# Shaping a minibinder against a subunit of DNA polymerase V

Our target is the autoproteolytic subunit of the error-prone, translesion DNA polymerase V.

The target sequence: MSITFLGPLGEGGAMLPLYSFKVPAGFPSPAADHIEKHISLDELLEIRAPHIYLVRISGSSMEGAGIFDGDLVVVDRSITAEHGHIVIAAVNCEPVCKRLCKRGDSIILMSENTGYPPRYILEGDELVVWGVVTFSVRAHDPKA

The starting binder, 63 residues long: GKEELRREWQEAQDEFFADLDRLYRENPNATETDPKHMAIQKKFEDTFEYFKEQFEELRRAAQ

Here is the predicted structure of the unmutated complex.
């Protein structure tokens, strides 16, 4: 797993229309009929807090959580990591993105891909949680 | 010992986040291809490898 920390979105803060419609199969509604409000991407992704980082993900171990190779994730370093959170962490100084599981006194880092075994954090291991993943962002146009 | 190595590792992590915060405060439009960002990332990757080896040596010595 390779990770790259990024800063906040450049030039963010522009207000954009937020639409309330759903796109049903076969018959989309006209978009303008359903503007609920205007919102910036900063507000939607909750990235204005001082402990927010963007992280570029590499690898396939989290695909079951909808996080794919090349995705950006929003990481909040102020959240205390708990059972069920997806975290960016270092295990024995190796960066990982995994789901944190706490079972009794055991800490387990779970992949969201059945082809990857769980990683039990044993006595002698060094685990540092860098932050909790709150959102993921994927570009669908590779030219963008 | 192990406590000193953990302290040094924590300090290196703190330095990485401080360097990154400074870069993006001074240049909010920086991207991951900015040479300053690439230098910070490279230093951090080298730091990971250094501490990974140091912790592995301590684990072997404790066997």
């Amino acid at each position: 797993m390779s990770i790259t920390f990024l800063g906040p979105l450049g030039e963010g803060g522009a207000m954009l229309p937020l639409y309330s419609f759903k796109v049903p199969a076969g018959f989309p509604s006209p978009a303008a009929d359903h503007i609920e409000k205007h919102i910036s991407l900063d507000e939607l992704l909750e990235i204005r807090a001082p402990h927010i980082y963007l992280v570029r993900i590499s690898g396939s171990s989290m695909e079951g959580a909808g996080i794919f190779d090349g995705d950006l994730v929003v990481v909040d370093r102020s959240i205390t990591a708990e059972h069920g959170h997806i975290v960016i962490a270092a295990v024995n100084c190796e960066p990982v993105c995994k789901r944190l599981c706490k079972r009794g006194d055991s800490i387990i880092l779970m992949s969201e891909n059945t082809g990857y075994p769980p990683r039990y954090i044993l006595e002698g291991d060094e685990l540092v949680v860098w932050g909790v993943v709150t959102f993921s962002v994927r570009a669908h146009d590779p030219k963008a | 010992g192990k406590e000193e190595l953990r302290r040094e590792w924590q300090e290196a992590q703190d330095e990485f986040f401080a360097d990154l915060d400074r870069l993006y405060r001074e240049n909010p439009n920086a991207t991951e291809t900015d040479p300053k960002h690439m230098a910070i990332q490279k230093k951090f990757e080298d730091t990971f490898e250094y501490f990974k080896e140091q912790f592995e040596e301590l684990r072997r010595a404790a066997q």

The binder lays two helices and their connecting loop across the target's strands and loops. The site runs from target Ile3 through Pro8, past Tyr53, Arg56 and Arg77, to Trp130, Cys93, Pro95 and Glu126.

Every structure and outcome we discuss is computed, and none is measured. We compare each mutant with the running best, initially the starting binder, and keep its mutations only if it ranks higher.

## 1. Q13N + D21N

We begin in the first helix, where Gln13 hydrogen-bonds to target Trp130, and Asp21 bonds to and rests against target Tyr53. The predicted effect on binding is favorable, so both mutations stay.

Each asparagine keeps its hydrogen bond. Asn13 also packs against Trp130, while Asn21 gives up the packing on Tyr53. A snugger fit at Trp130 may help, but we cannot divide the credit.

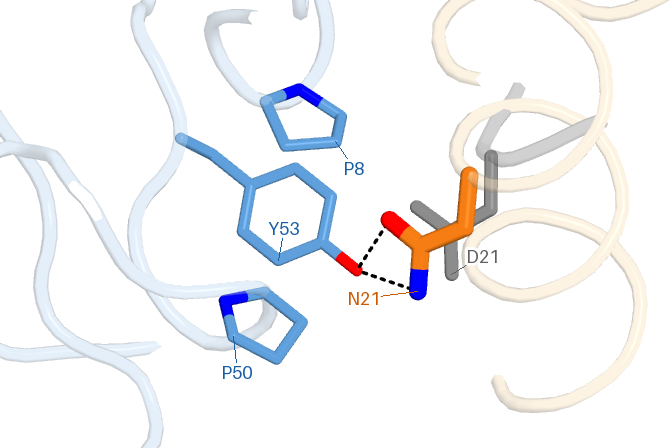
D21N beside target Pro8, Pro50 and Tyr53, with the old side chain gray, the new one orange and target residues blue. In every panel, a dashed line is a polar contact in that particular model; the text counts only contacts that most of the models share.

## 2. R6V + N21W

In the same helix, Arg6 forms a salt bridge with target Glu126, and Asn21 bonds to target Tyr53. This mutant is predicted to bind much less strongly than the running best.

No reliable pose emerges. Valine cannot form the salt bridge, and tryptophan may crowd Tyr53; either could be responsible.

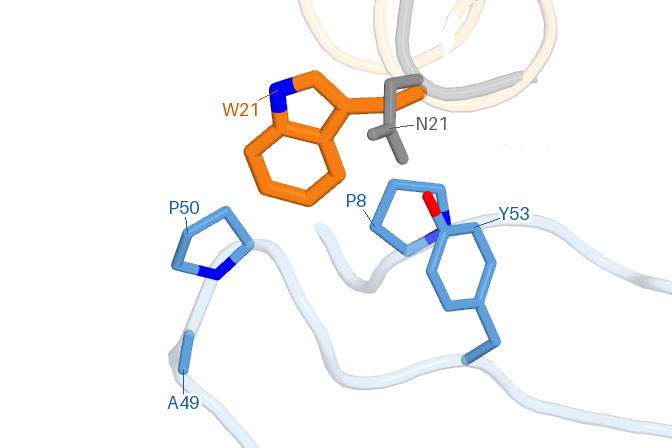
N21W near target Pro8, Ala49, Pro50 and Tyr53.

## 3. E45D + F55S

Over in the second helix, Glu45 grazes target Ile3, and Phe55 lies against target Cys93 and Glu126. Predicted affinity is severely compromised.

The binder's placement becomes uncertain. Losing the large Phe55 ring is a plausible cause, though aspartate could also weaken the helix.

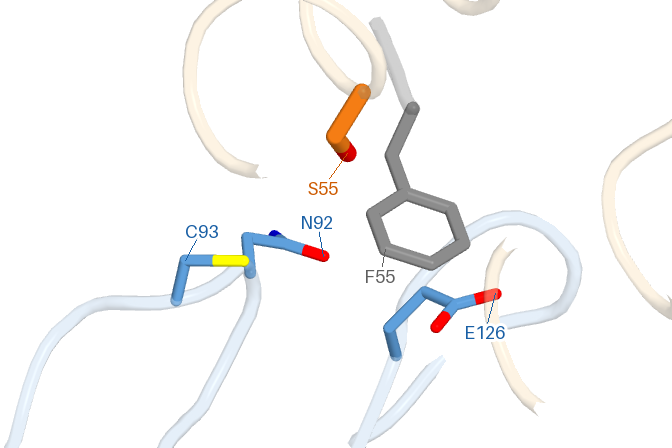
F55S with target Asn92, Cys93 and Glu126.

## 4. F17I + F51L

Phe17, in the first helix, nestles among target Phe5, Tyr53, Arg77 and Trp130. Phe51, in the second, just brushes target Cys93. We get a large loss in predicted affinity.

There is no dependable complex to inspect. Phe17's broader contacts make it our first suspect, since branched isoleucine cannot reproduce a flat ring.

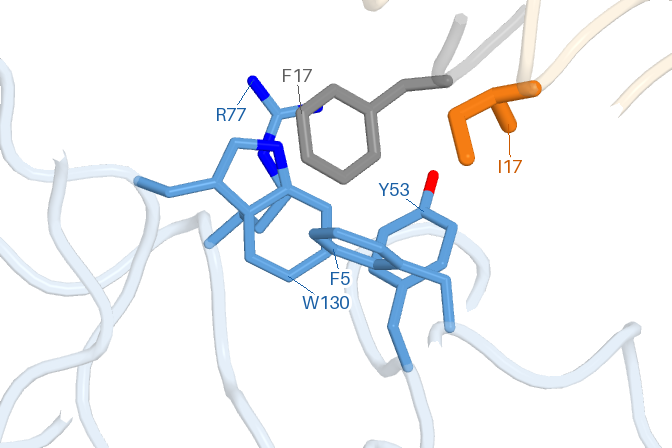
F17I amid target Phe5, Tyr53, Arg77 and Trp130.

## 5. N21G + R59K

Asn21 bonds to target Tyr53, while Arg59, late in the second helix, packs against target Gly124 and bonds to its backbone. If we apply these mutations, predicted binding goes down sharply.

Gly21 hardly reaches target Pro8 or Tyr53, and Lys59 finds no stable partner. Beyond the lost contacts, glycine's flexibility may destabilize the first helix.

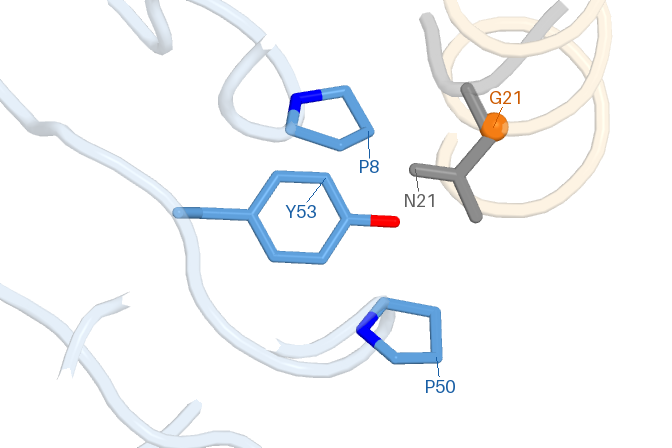
N21G near target Pro8, Pro50 and Tyr53.

## 6. F17L + Q41I

Phe17 sits in its largely aromatic pocket, and Gln41, in the second helix, now only skims target Ile3, Thr4 and Phe5. The pair leaves the binder's modelled hold far looser.

The pose is unresolved. Leucine may underfill the pocket, while isoleucine puts a nonpolar group beside the target's backbone.

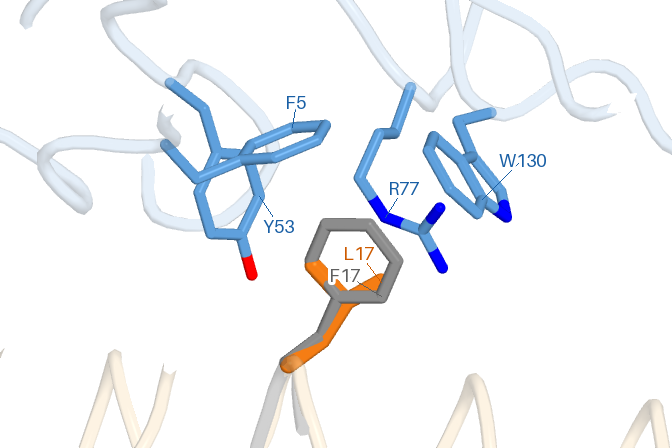
F17L, laid onto the earlier design's pose, with target Phe5, Tyr53, Arg77 and Trp130.

## 7. K2L + Q41N

Lys2, at the start of the first helix, lightly touches target Gly124 and Glu126; Gln41 skims target Ile3 through Phe5. The change is predicted to favor binding, and we carry both mutations forward.

Leu2 only grazes Glu126, and Asn41 only grazes Thr4 and Phe5. These faint contacts do not explain the gain.

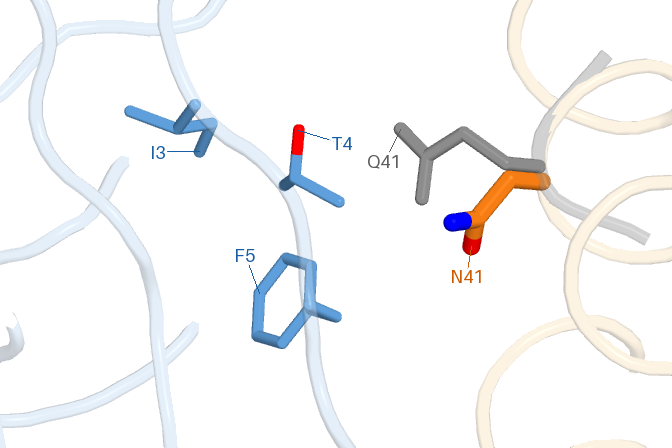
Q41N alongside target Ile3, Thr4 and Phe5.

## 8. H37N + F48M

In the second helix, His37 bonds to the backbone of target Phe5 and rests on target Leu6. Phe48 contacts target Met1 and Pro95. The mutant is predicted to bind more strongly, and becomes the running best.

Asn37 preserves the backbone bond, Met48 packs against target Pro95 and Trp130, and binder Asn21 picks up target Pro8. Flexible methionine may settle better against Trp130, although neither mutation is tested alone.

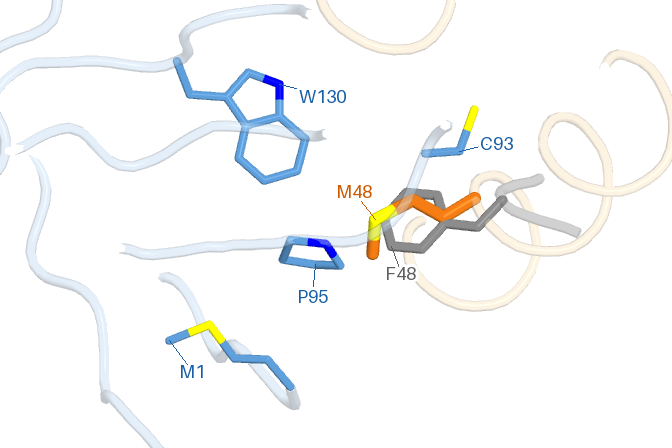
F48M with target Met1, Cys93, Pro95 and Trp130.

## 9. F17Y + N41Q

Phe17 touches its four pocket partners. Asn41 by now packs on target Thr4 and Phe5 and bonds to the Phe5 backbone. Here predicted affinity is badly compromised.

Tyr17 loses target Trp130. Gln41 keeps the bond but no longer packs on Phe5, and binder Asn37 loses its own bond to that backbone. The added hydroxyl or the longer amide may disturb the fit.

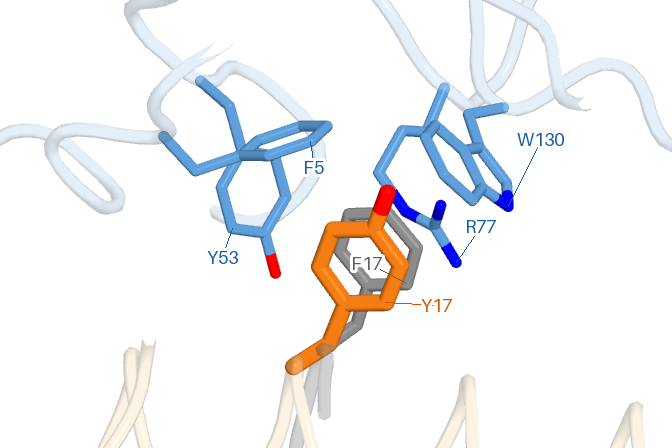
F17Y among target Phe5, Tyr53, Arg77 and Trp130.

## 10. F16Y + E32D

Phe16, in the first helix, leans on target Phe5. Glu32, in the loop, packs against target Leu6 and Arg56 and forms a salt bridge with that arginine. The result is a predicted loss of affinity.

Tyr16 still meets Phe5, and Asp32 retains Leu6 and the salt bridge, but stops packing on Arg56. Shorter reach may matter, though we cannot rule out the tyrosine.

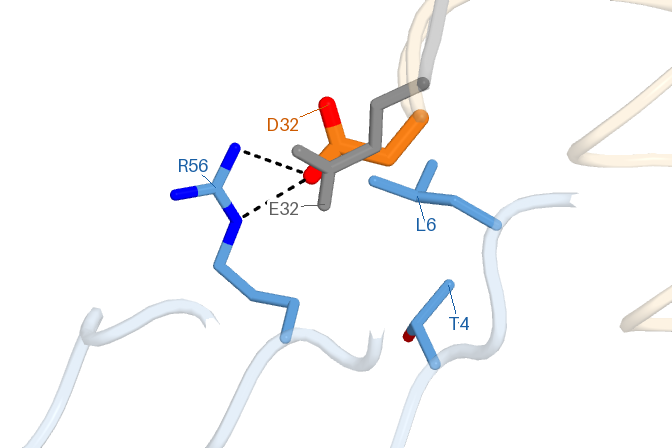
E32D near target Thr4, Leu6 and Arg56.

## 11. N21E + R59K

Asn21 touches target Pro8 and bonds to target Tyr53, while Arg59 now barely reaches target Asn92 and Gly124. With these mutations, predicted binding stays about flat.

Glu21 keeps Pro8 but drops the hydrogen bond, and Lys59 brushes Gly124. That bond seems dispensable. Tolerance of lysine also points toward glycine as the trouble in mutant 5, although the background has changed.

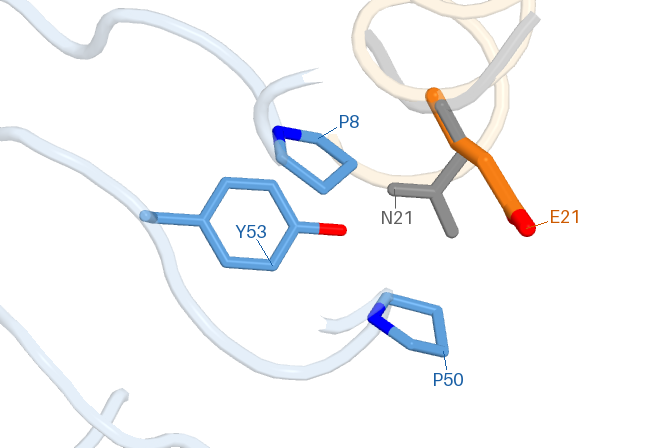
N21E beside target Pro8, Pro50 and Tyr53.

## 12. Y24D + F51Y

Tyr24, late in the first helix, covers target Leu6, Gly7 and Pro8; Phe51 grazes target Cys93. The predicted hold remains roughly as it was.

Asp24 keeps Pro8 and bonds to the backbone of target Gly10, binder Asn21 gains packing on target Tyr53, and Tyr51 still grazes Cys93. The new contacts may offset the lost ring.

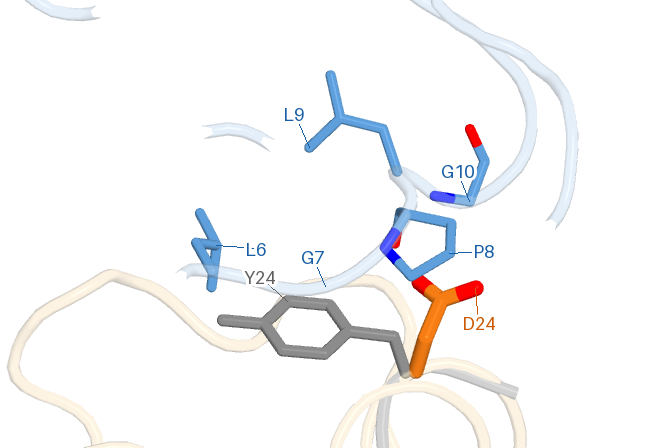
Y24D along target Leu6 through Gly10.

## 13. F17V + F51L

We return to Phe17, in the pocket by target Trp130, and Phe51, at the fringe by target Cys93. The computed effect is strongly unfavorable for binding.

No trustworthy pose appears. Valine probably leaves much of the pocket empty, but F51L accompanies it, just as it accompanied isoleucine.

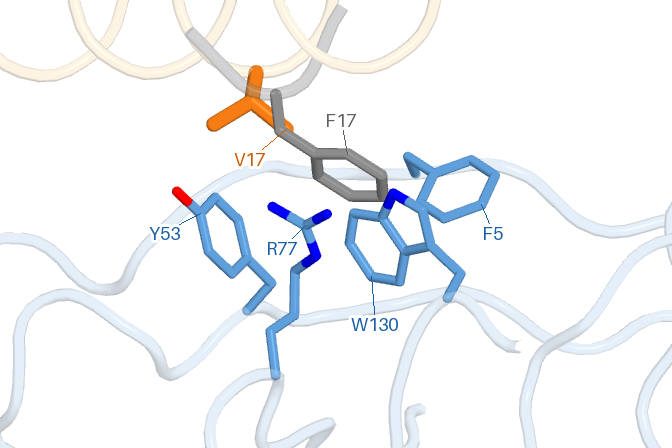
F17V amid target Phe5, Tyr53, Arg77 and Trp130.

## 14. N21D + T33D

Asn21 contacts target Pro8 and Tyr53, whereas Thr33, in the loop, has no lasting partner on the target. We expect this mutant to bind about as strongly as the running best.

Asp21 keeps the Tyr53 bond without touching Pro8, and Asp33 stays unengaged. Restoring aspartate costs little here, hinting that Q13N mattered more in mutant 1.

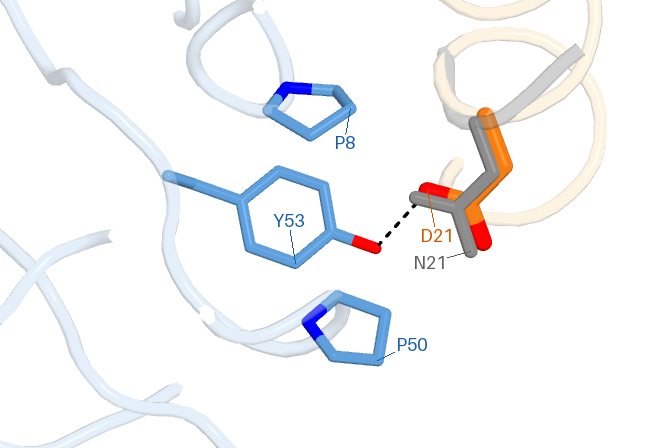
N21D near target Pro8, Pro50 and Tyr53.

## 15. N21S + M48L

Asn21 again starts against target Pro8 and Tyr53, and Met48 against target Pro95 and Trp130. Predicted affinity is essentially unaltered.

Ser21 retains only Pro8, while Leu48 keeps both partners, suggesting that either aliphatic side chain fits. New hydrogen bonds, from the binder's Phe17 backbone to Tyr53 and its Arg59 to target Asn92, may compensate for the lost one.

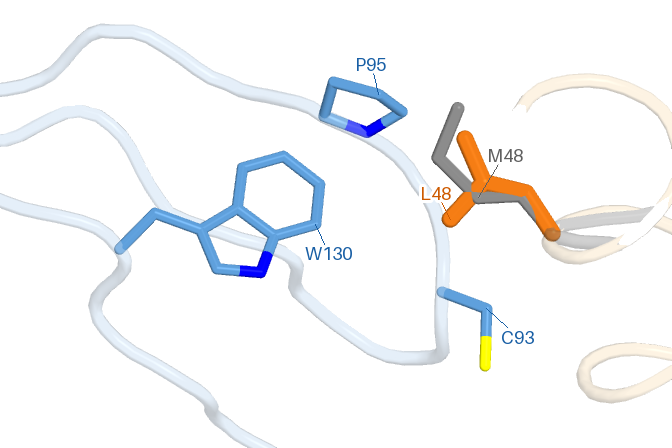
M48L with target Cys93, Pro95 and Trp130.

## 16. N41F + F44Y

Asn41 packs against target Thr4 and Phe5 and bonds to the latter's backbone. One turn along, Phe44 rests on target Trp130. Predicted affinity suffers a large loss.

The binder cannot be placed with confidence. Phenylalanine adds bulk and cannot make that bond, while tyrosine may bury an unpaired hydroxyl; either could do harm.

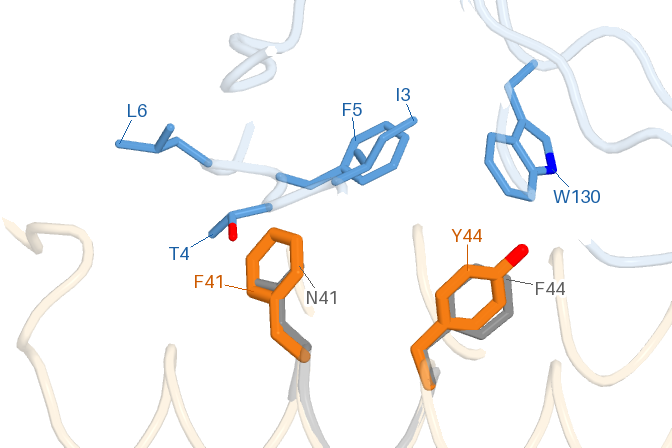
N41F + F44Y, laid onto the earlier design's pose, with target Ile3 through Leu6 and Trp130.

## 17. F17Y + Y24L

Phe17 occupies its pocket, and Tyr24 spans target Leu6 through Pro8. Make these mutations, and predicted binding falls steeply.

Both new side chains keep the old partners, and only binder Glu32's packing on Leu6 disappears, so contacts explain little. F17Y is shared with mutant 9, suggesting that the pocket dislikes its hydroxyl.

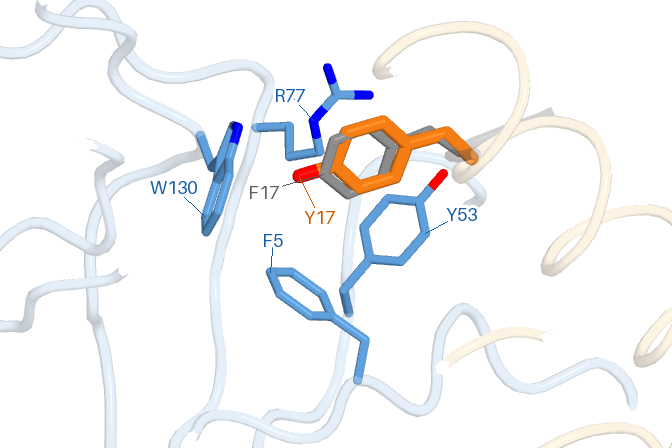
F17Y with target Phe5, Tyr53, Arg77 and Trp130.

## 18. F17M + T31I

Phe17 packs against target Phe5, Tyr53, Arg77 and Trp130, while Thr31, in the loop, brushes target Leu6. These mutations leave the computed hold much looser.

Met17 reaches all four partners, and Ile31 makes no consistent contact. Touching the same residues may be insufficient without phenylalanine's rigid face, though an effect on the loop remains possible.

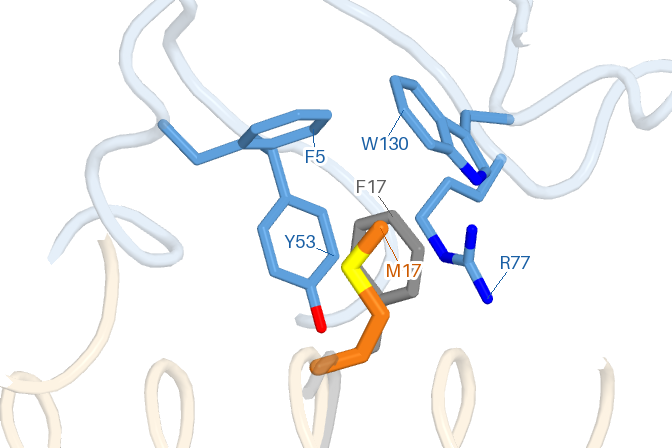
F17M among target Phe5, Tyr53, Arg77 and Trp130.

## 19. Y24H + R59H

Tyr24 lies over target Leu6 through Pro8, and Arg59 scarcely meets target Asn92 and Gly124. The predicted effect on binding is about neutral.

His24 packs on Pro8 and bonds to its backbone, and His59 does likewise at Gly124. These bonds may balance the reduced coverage of Leu6 and Gly7.

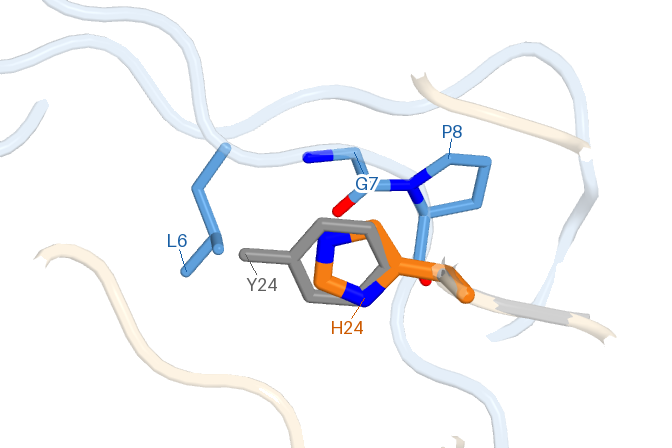
Y24H beside target Leu6, Gly7 and Pro8.

## What this target wants

The overall best is mutant 8, carrying K2L + Q13N + D21N + H37N + Q41N + F48M. It is predicted to bind far better than the starting binder, with a confidently modelled interface.

Its sequence: GLEELRREWQEANDEFFADLNRLYRENPNATETDPKNMAINKKFEDTMEYFKEQFEELRRAAQ

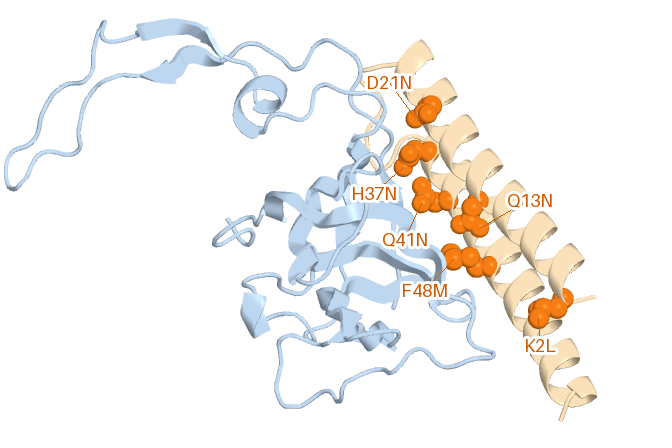
The final complex, with the target pale blue, the binder pale orange and side chains that differ from the start as orange spheres.

Above all, the predictions favor phenylalanine at binder position 17, among target Phe5, Tyr53, Arg77 and Trp130. Every replacement fares much worse, though always alongside a second mutation. Around it, they favor a nonpolar face: binder Phe16 and Leu20 on target Phe5, Trp9 and Phe44 on target Trp130, Phe55 on target Cys93, and methionine or leucine at 48 on target Pro95.

They also favor short amides, with binder Asn13 bonding to target Trp130, and Asn37 and Asn41 to the target's Phe5 backbone. Salt bridges complete the modelled interface, joining binder Arg6, Glu32 and Lys52 to target Glu126, Arg56 and Glu94, respectively.

Binder positions 21, 24 and 59 accept several polar side chains. With the caution that mutations come in pairs, the predictions favor avoiding glycine or tryptophan at 21, nonpolar residues at 41, hydroxyls on the rings at 16, 17 and 44, and shorter side chains at 6, 32 and 55.